Side-chain changes in an antibody Fv modelled against a HicA family toxin

This site asks a binder to accommodate opposite charges and nonpolar surface within a small area. The target, a bacterial HicA family toxin from a type II toxin-antitoxin system, presents a helix bearing both acidic and basic side chains, flanked by an acidic loop residue and a partly hydrophobic patch. All structures and binding outcomes described here come from computation, and none has been measured.

Target sequence: MKLPRDLGGVELARLLCKHFGYRQVNQEGSHMILQTDAPRSHRLSVPAHPVLRPGTLNAILRAVADAKGIAKEDILRHL

Starting Fv: VH: QVQLQESGAEVMKPGASVKISCKATGYTFIDAAMEWMKQRPGGGLEYIGEIYPRDGKTYYNEKFKGKATFTADTSSNTAYMQLSSLTSEDSAVYYCARARYVTDYWGQGTTLTVSS VL: DIELTQSPATLSVTPGDSVSLSCRASQSIFTVLHWYQQKSHEPPRLLIKYASILMSGIPSRFSGSGSGTDFTLSINSVETEDFGMYFCGQPTVEMTTFGGGTKLEIK

Binder residues carry the prefix H: (heavy chain) or L: (light chain), and target residues have no prefix. Numbering runs sequentially along each chain and follows no antibody scheme.

In the starting model, H:Glu50 forms salt bridges with Arg14 and Lys18, while H:Arg100 pairs with Asp6 and H:Tyr101 lies alongside it. L:Phe30 covers the patch around Val10, L:Tyr50 hydrogen-bonds to Glu11, and CDR-L3 surrounds Arg14. This design serves as the current lead until a mutant betters it.

The interaction between the target and the H:R100K/L:F30N mutant is predicted to be essentially unaffected. In CDR-H3, H:Lys100 gives up the salt bridge to Asp6 and only grazes Leu79. In CDR-L1, L:Phe30 spans Val10, Gln27, Ser30, Met32 and Ala48, whereas the smaller L:Asn30 reaches Ser30 alone. These losses do not explain the level result, and neither change is kept.

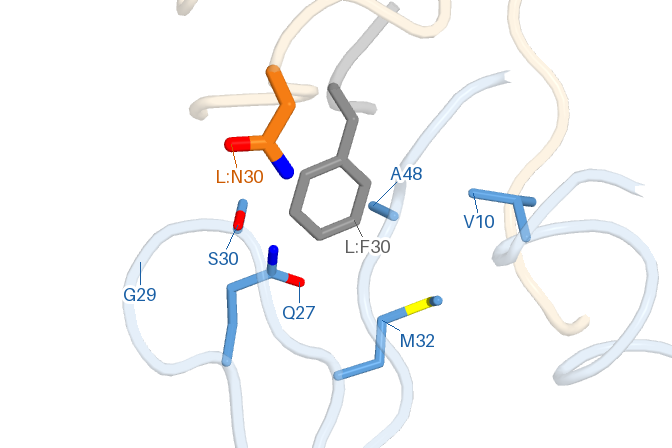
L:F30N beside Val10, Gln27, Ser30, Met32 and Ala48, with the old side chain gray, the new one orange and target residues blue. Only one of the repeated predictions is pictured each time, with dashes for its possible hydrogen bonds; the text counts only contacts that most of the models share.

With L:P91Y, the binder is expected to bind the target about as tightly. The backbone hydrogen bond from this CDR-L3 position to Arg14 gives way to tyrosine packing against the same residue. Elsewhere, H:Asp55 gains a hydrogen bond to His19 and H:Tyr47 loses one to Lys18. The exchanges may roughly cancel, and the current lead stands.

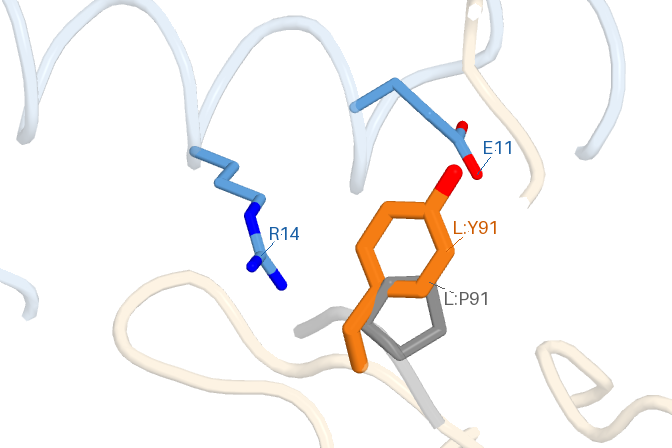
L:P91Y with Glu11 and Arg14.

Applied to this binder, H:Y101R/L:E94Q is predicted to be beneficial for binding. H:Tyr101 rests against Asp6, Leu7, Glu11 and Leu79 without offering the acids a countercharge. H:Arg101 gives up Leu79 but forms salt bridges to both Asp6 and Glu11 and hydrogen-bonds to the Asp6 backbone. In CDR-L3, position 94 merely trades a slight contact with Lys18 for one with Arg14. Charge pairing is the likelier source of the gain, although the changes are not separated. Both enter the current lead.

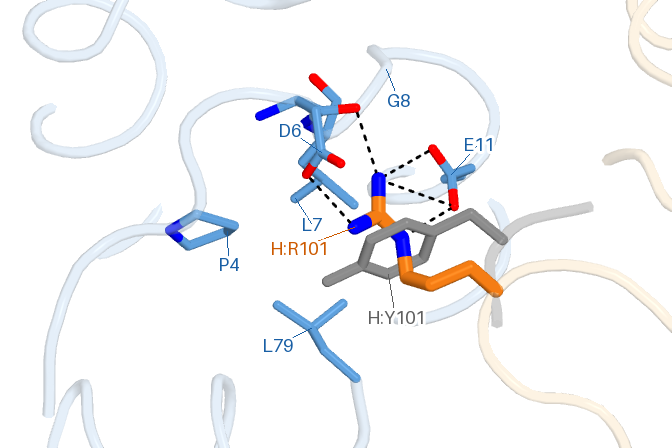
H:Y101R among Asp6, Leu7, Glu11 and Leu79.

Judged from the model, H:R101Y/L:P91V is a loss for binding. The restored tyrosine regains Leu79 but forfeits the salt bridges and the backbone hydrogen bond. L:Val91 sits more closely against Arg14 than the proline does, and H:Tyr47 gains a hydrogen bond to that arginine. These additions apparently fail to offset the unpaired acids, though the valine may carry a cost of its own. The mutant is set aside.

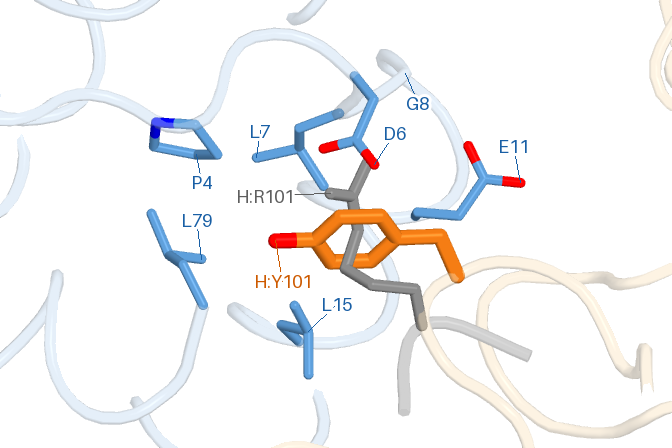
H:R101Y with Asp6, Leu7, Glu11 and Leu79.

The computed outcome of L:Y50F/L:P91S for engagement of the target is an improvement. Removing the hydroxyl in CDR-L2 eliminates a hydrogen bond to Glu11 while leaving the ring against that residue. L:Ser91 lies just within reach of Val10 and Arg14, much as the proline skims Arg14. The contacts offer no clear reason for the gain, but Glu11, now paired with H:Arg101, may have little need of another donor. Both changes are carried forward.

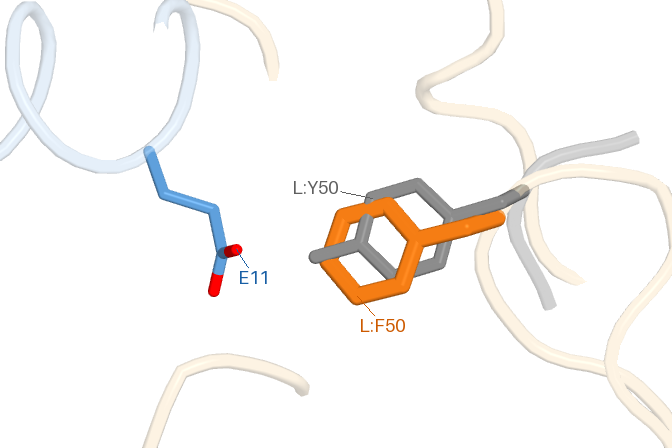
L:Y50F next to Glu11.

The modelled interaction between the target and the H:R101Y/L:S91V mutant suffers severely. No reliable pose emerges, so new contacts cannot be assigned. The changes remove the arginine that bridges Asp6 and Glu11 and put a branched side chain near Val10 and Arg14. This pair of residues has now fared poorly in two backgrounds, without revealing how the cost divides between them. The current lead is unchanged.

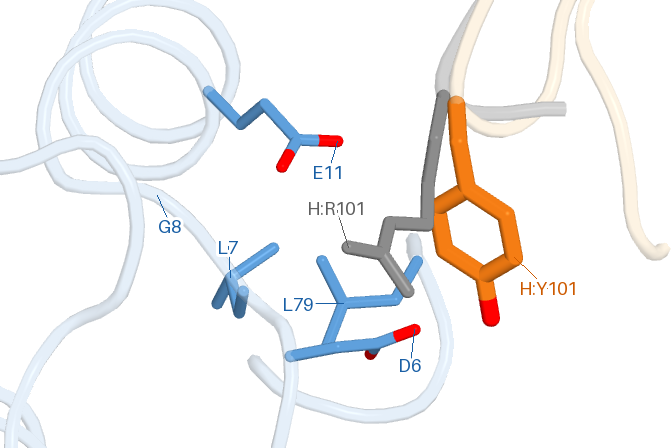
H:R101Y, laid onto the earlier design's pose, with Asp6, Leu7, Glu11 and Leu79.

With H:R101G/L:F30S, the binder is predicted to bind far less tightly. Glycine has no side chain to offer Asp6 and Glu11, and serine is much smaller than the ring that covers Val10, Gln27 and Ala48. The complex cannot be modelled with confidence, plausibly because separate anchors are removed together. Neither change is retained.

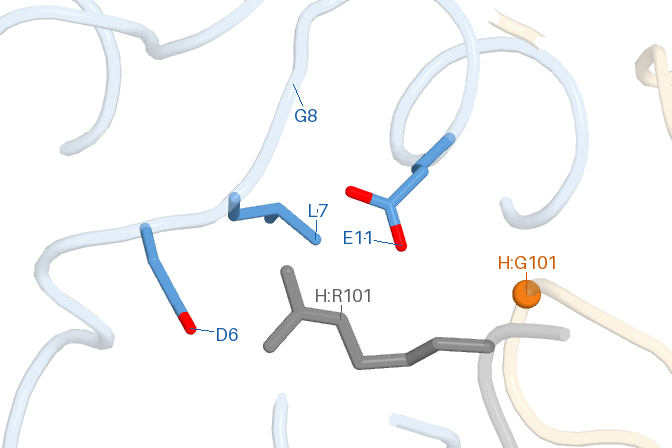
H:R101G, placed on the earlier design's pose, near Asp6, Leu7 and Glu11.

On the current lead, L:T92N is predicted to be strongly detrimental to binding. Asparagine preserves the backbone hydrogen bond from this CDR-L3 position to Arg14 but loses the threonine's packing against Val10. Contacts also shift around the basic residues: H:Glu50 gains a salt bridge to Arg14, while H:Tyr47 loses its hydrogen bond to Lys18. The threonine methyl group probably suits Val10 better than a polar amide does, and L:Thr92 stays.

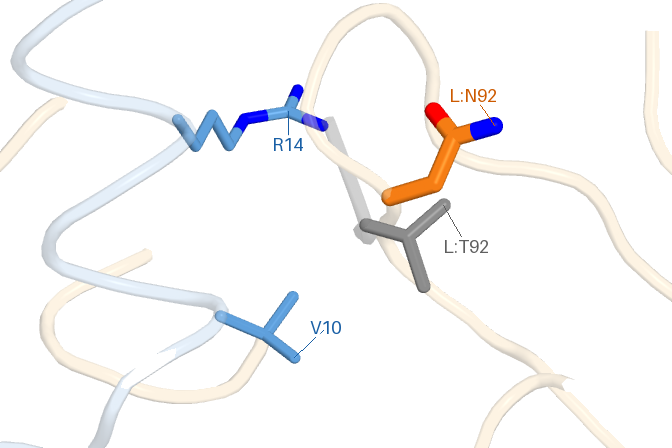
L:T92N with Val10 and Arg14.

By prediction, L:F30N alone is a loss for binding. The asparagine still touches Val10 and adds a hydrogen bond to the Ala48 backbone, but it no longer lies against Gln27 or Ala48 as the ring does. A polar bond seems a poor exchange for broad coverage here. The earlier level result with this change involved a different background and a second substitution, so the cost may depend on context. L:Phe30 is retained.

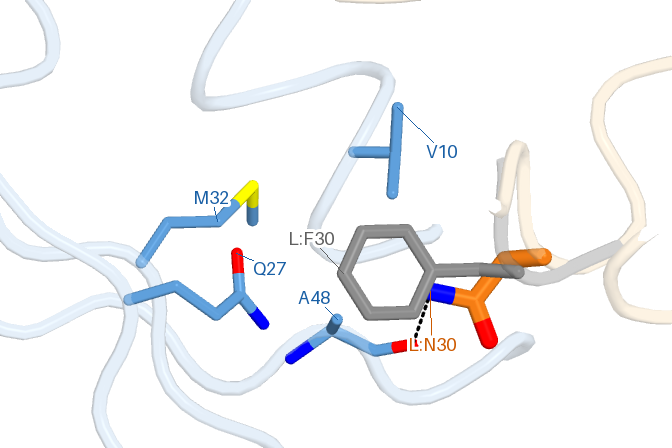
L:F30N facing Val10, Gln27, Met32 and Ala48.

The predicted outcome of H:Y59G for engagement of the target is an improvement. In CDR-H2, H:Tyr59 leans on Lys18, whereas glycine makes no persistent target contact. L:Ser91 gains a backbone hydrogen bond to Arg14, H:Tyr47 loses its bond to Lys18, and H:Arg54 no longer sits against the like-charged Arg77. Removing the ring may let the Fv settle differently and escape that repulsion, an indirect explanation that remains an inference. H:Gly59 joins the current lead.

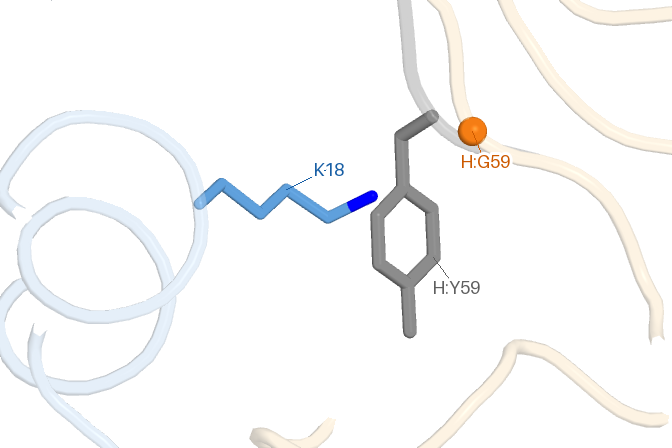
H:Y59G beside Lys18.

The interaction between the target and the L:F50Y mutant is computed to suffer. The returning hydroxyl does not recover its hydrogen bond to Glu11, and the tyrosine only brushes a residue that phenylalanine packs against. H:Arg101 gains some packing with Glu11, and H:Arg54 returns to Arg77. This single change supports phenylalanine at position 50, perhaps because a hydroxyl lacking that partner impairs the fit of the ring. The reversion is rejected.

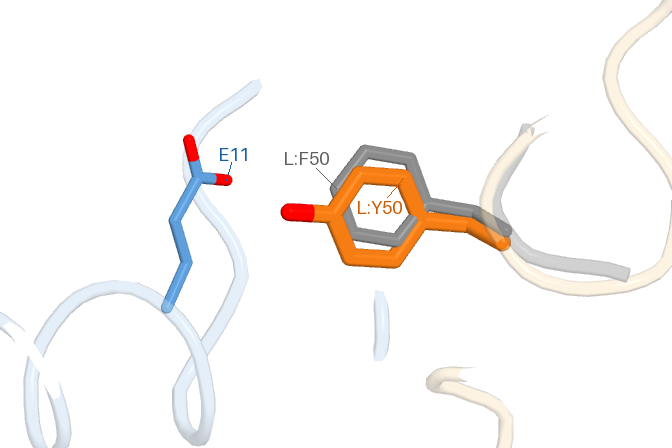
L:F50Y with Glu11.

With H:Y52Q/L:F50T, the binder appears in the model to bind much less tightly. H:Gln52 in CDR-H2 still contacts His19, as the tyrosine does, but the short L:Thr50 loses Glu11 and finds no stable replacement. New contacts from H:Arg101 to Leu79 and from L:Ser91 to Arg14 evidently do not compensate. The loss of either aromatic ring could be responsible, and both are kept.

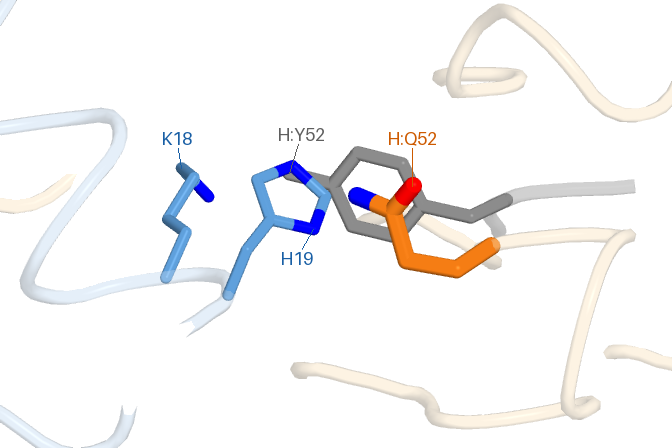
H:Y52Q near Lys18 and His19.

Applied to the current lead, L:F50Y/L:S91P is predicted to be highly detrimental to binding. L:Tyr50 again makes only marginal contact with Glu11, while L:Pro91 maintains the backbone hydrogen bond to Arg14. The decline exceeds that of L:F50Y alone, which suggests that serine is preferable to proline in this background. The contacts do not show why, although proline would restrict the loop backbone. Neither reversion is adopted.

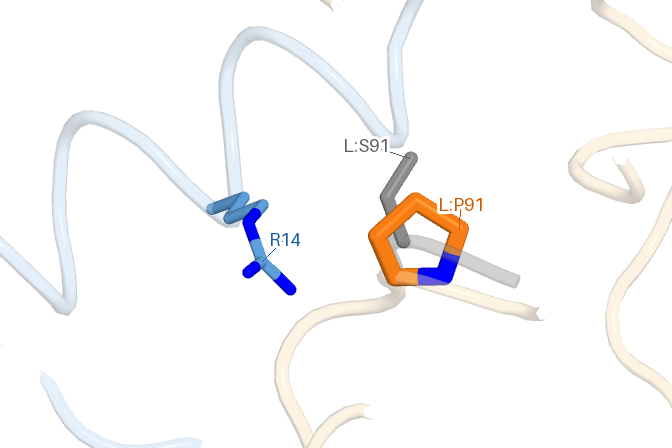
L:S91P adjacent to Arg14.

As modelled, L:T96V is a large loss for binding. Valine closely matches threonine in size and shape but has a methyl group in place of the hydroxyl. The hydrogen bond from this CDR-L3 residue to Arg14 disappears, leaving only a glancing contact. So conservative a replacement points to the hydroxyl itself as an important partner for the guanidinium group. L:Thr96 remains.

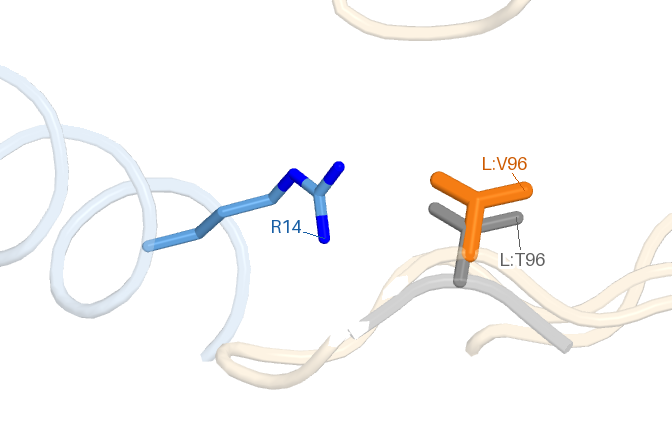
L:T96V with Arg14.

The expected outcome of L:F30Q for engagement of the target is a steep loss. In the current lead, the phenyl ring lies across Val10, Gln27, Met32 and Ala48, and with glutamine no dependable pose is found. As with asparagine, an amide seems a poor substitute for a flat nonpolar surface, and the extra length brings no rescue. The change is discarded.

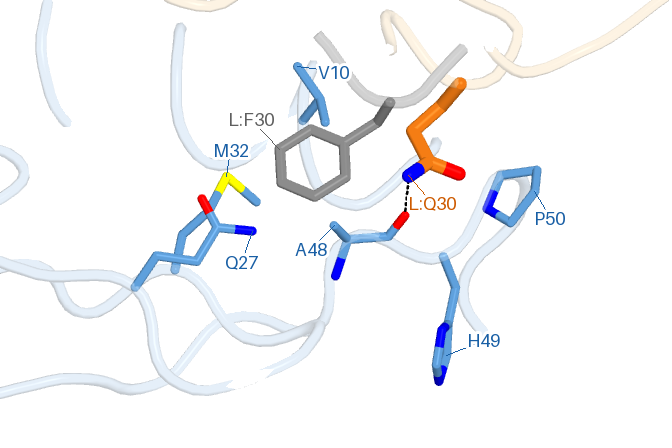
L:F30Q among Val10, Gln27, Met32 and Ala48.

The predicted interaction between the target and the H:R101K/L:T92Q mutant suffers greatly, and the binder cannot be placed with confidence. Lysine keeps the positive charge but lacks the broad guanidinium group with which arginine engages Asp6 and Glu11 together. Glutamine replaces the threonine that fits against Val10. Since another amide at position 92 is already very costly by itself, this result cannot establish that lysine is inadequate. The current lead stands.

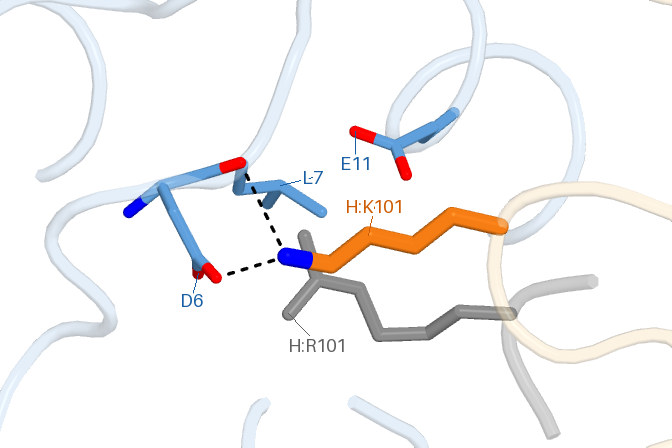
H:R101K with Asp6, Leu7 and Glu11.

With L:T92Y, the binder is predicted to bind far less tightly. The threonine contacts Val10 and hydrogen-bonds to Arg14 through its backbone, while the tyrosine mutant yields no trustworthy pose. Together with the asparagine and glutamine results, this suggests a position suited to a compact, branched side chain. The change is not kept.

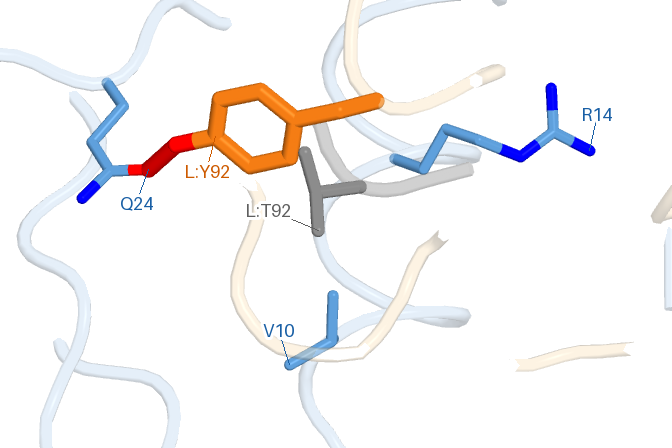
L:T92Y beside Val10, Arg14 and Gln24.

The best design overall carries H:Y59G/H:Y101R/L:Y50F/L:P91S/L:E94Q. It has a confidently modelled interface and is predicted to bind far better than the starting Fv.

Final Fv: VH: QVQLQESGAEVMKPGASVKISCKATGYTFIDAAMEWMKQRPGGGLEYIGEIYPRDGKTGYNEKFKGKATFTADTSSNTAYMQLSSLTSEDSAVYYCARARRVTDYWGQGTTLTVSS VL: DIELTQSPATLSVTPGDSVSLSCRASQSIFTVLHWYQQKSHEPPRLLIKFASILMSGIPSRFSGSGSGTDFTLSINSVETEDFGMYFCGQSTVQMTTFGGGTKLEIK

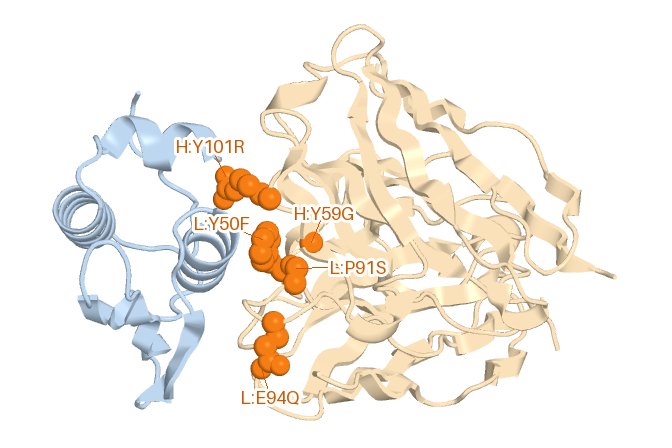
The whole final complex, with the target pale blue, the binder pale orange and side chains that differ from the start as orange spheres.

For this target, the predictions favor an arginine at H:101 to span Asp6 and Glu11, although every substitution there is accompanied by another change. They favor phenylalanine at L:30 over the Val10, Gln27, Met32 and Ala48 patch, and at L:50 against Glu11. Arg14 is best served by CDR-L3, with backbone hydrogen bonds from L:Ser91, L:Thr92 and L:Gln94 and a hydroxyl at L:96, while the compact L:Thr92 also meets Val10. On the heavy-chain side, glycine is preferred to tyrosine at H:59. The H:Glu50 salt bridge to Lys18 and the contact of H:Tyr52 with His19 persist, but neither is tested in isolation.

The predictions argue against small or polar replacements at L:30, tyrosine at L:50 in the final background, amides or a bulky ring at L:92, and removal of the L:96 hydroxyl. More tentatively, they discourage leaving Asp6 and Glu11 without a countercharge or holding a binder arginine close to Arg77.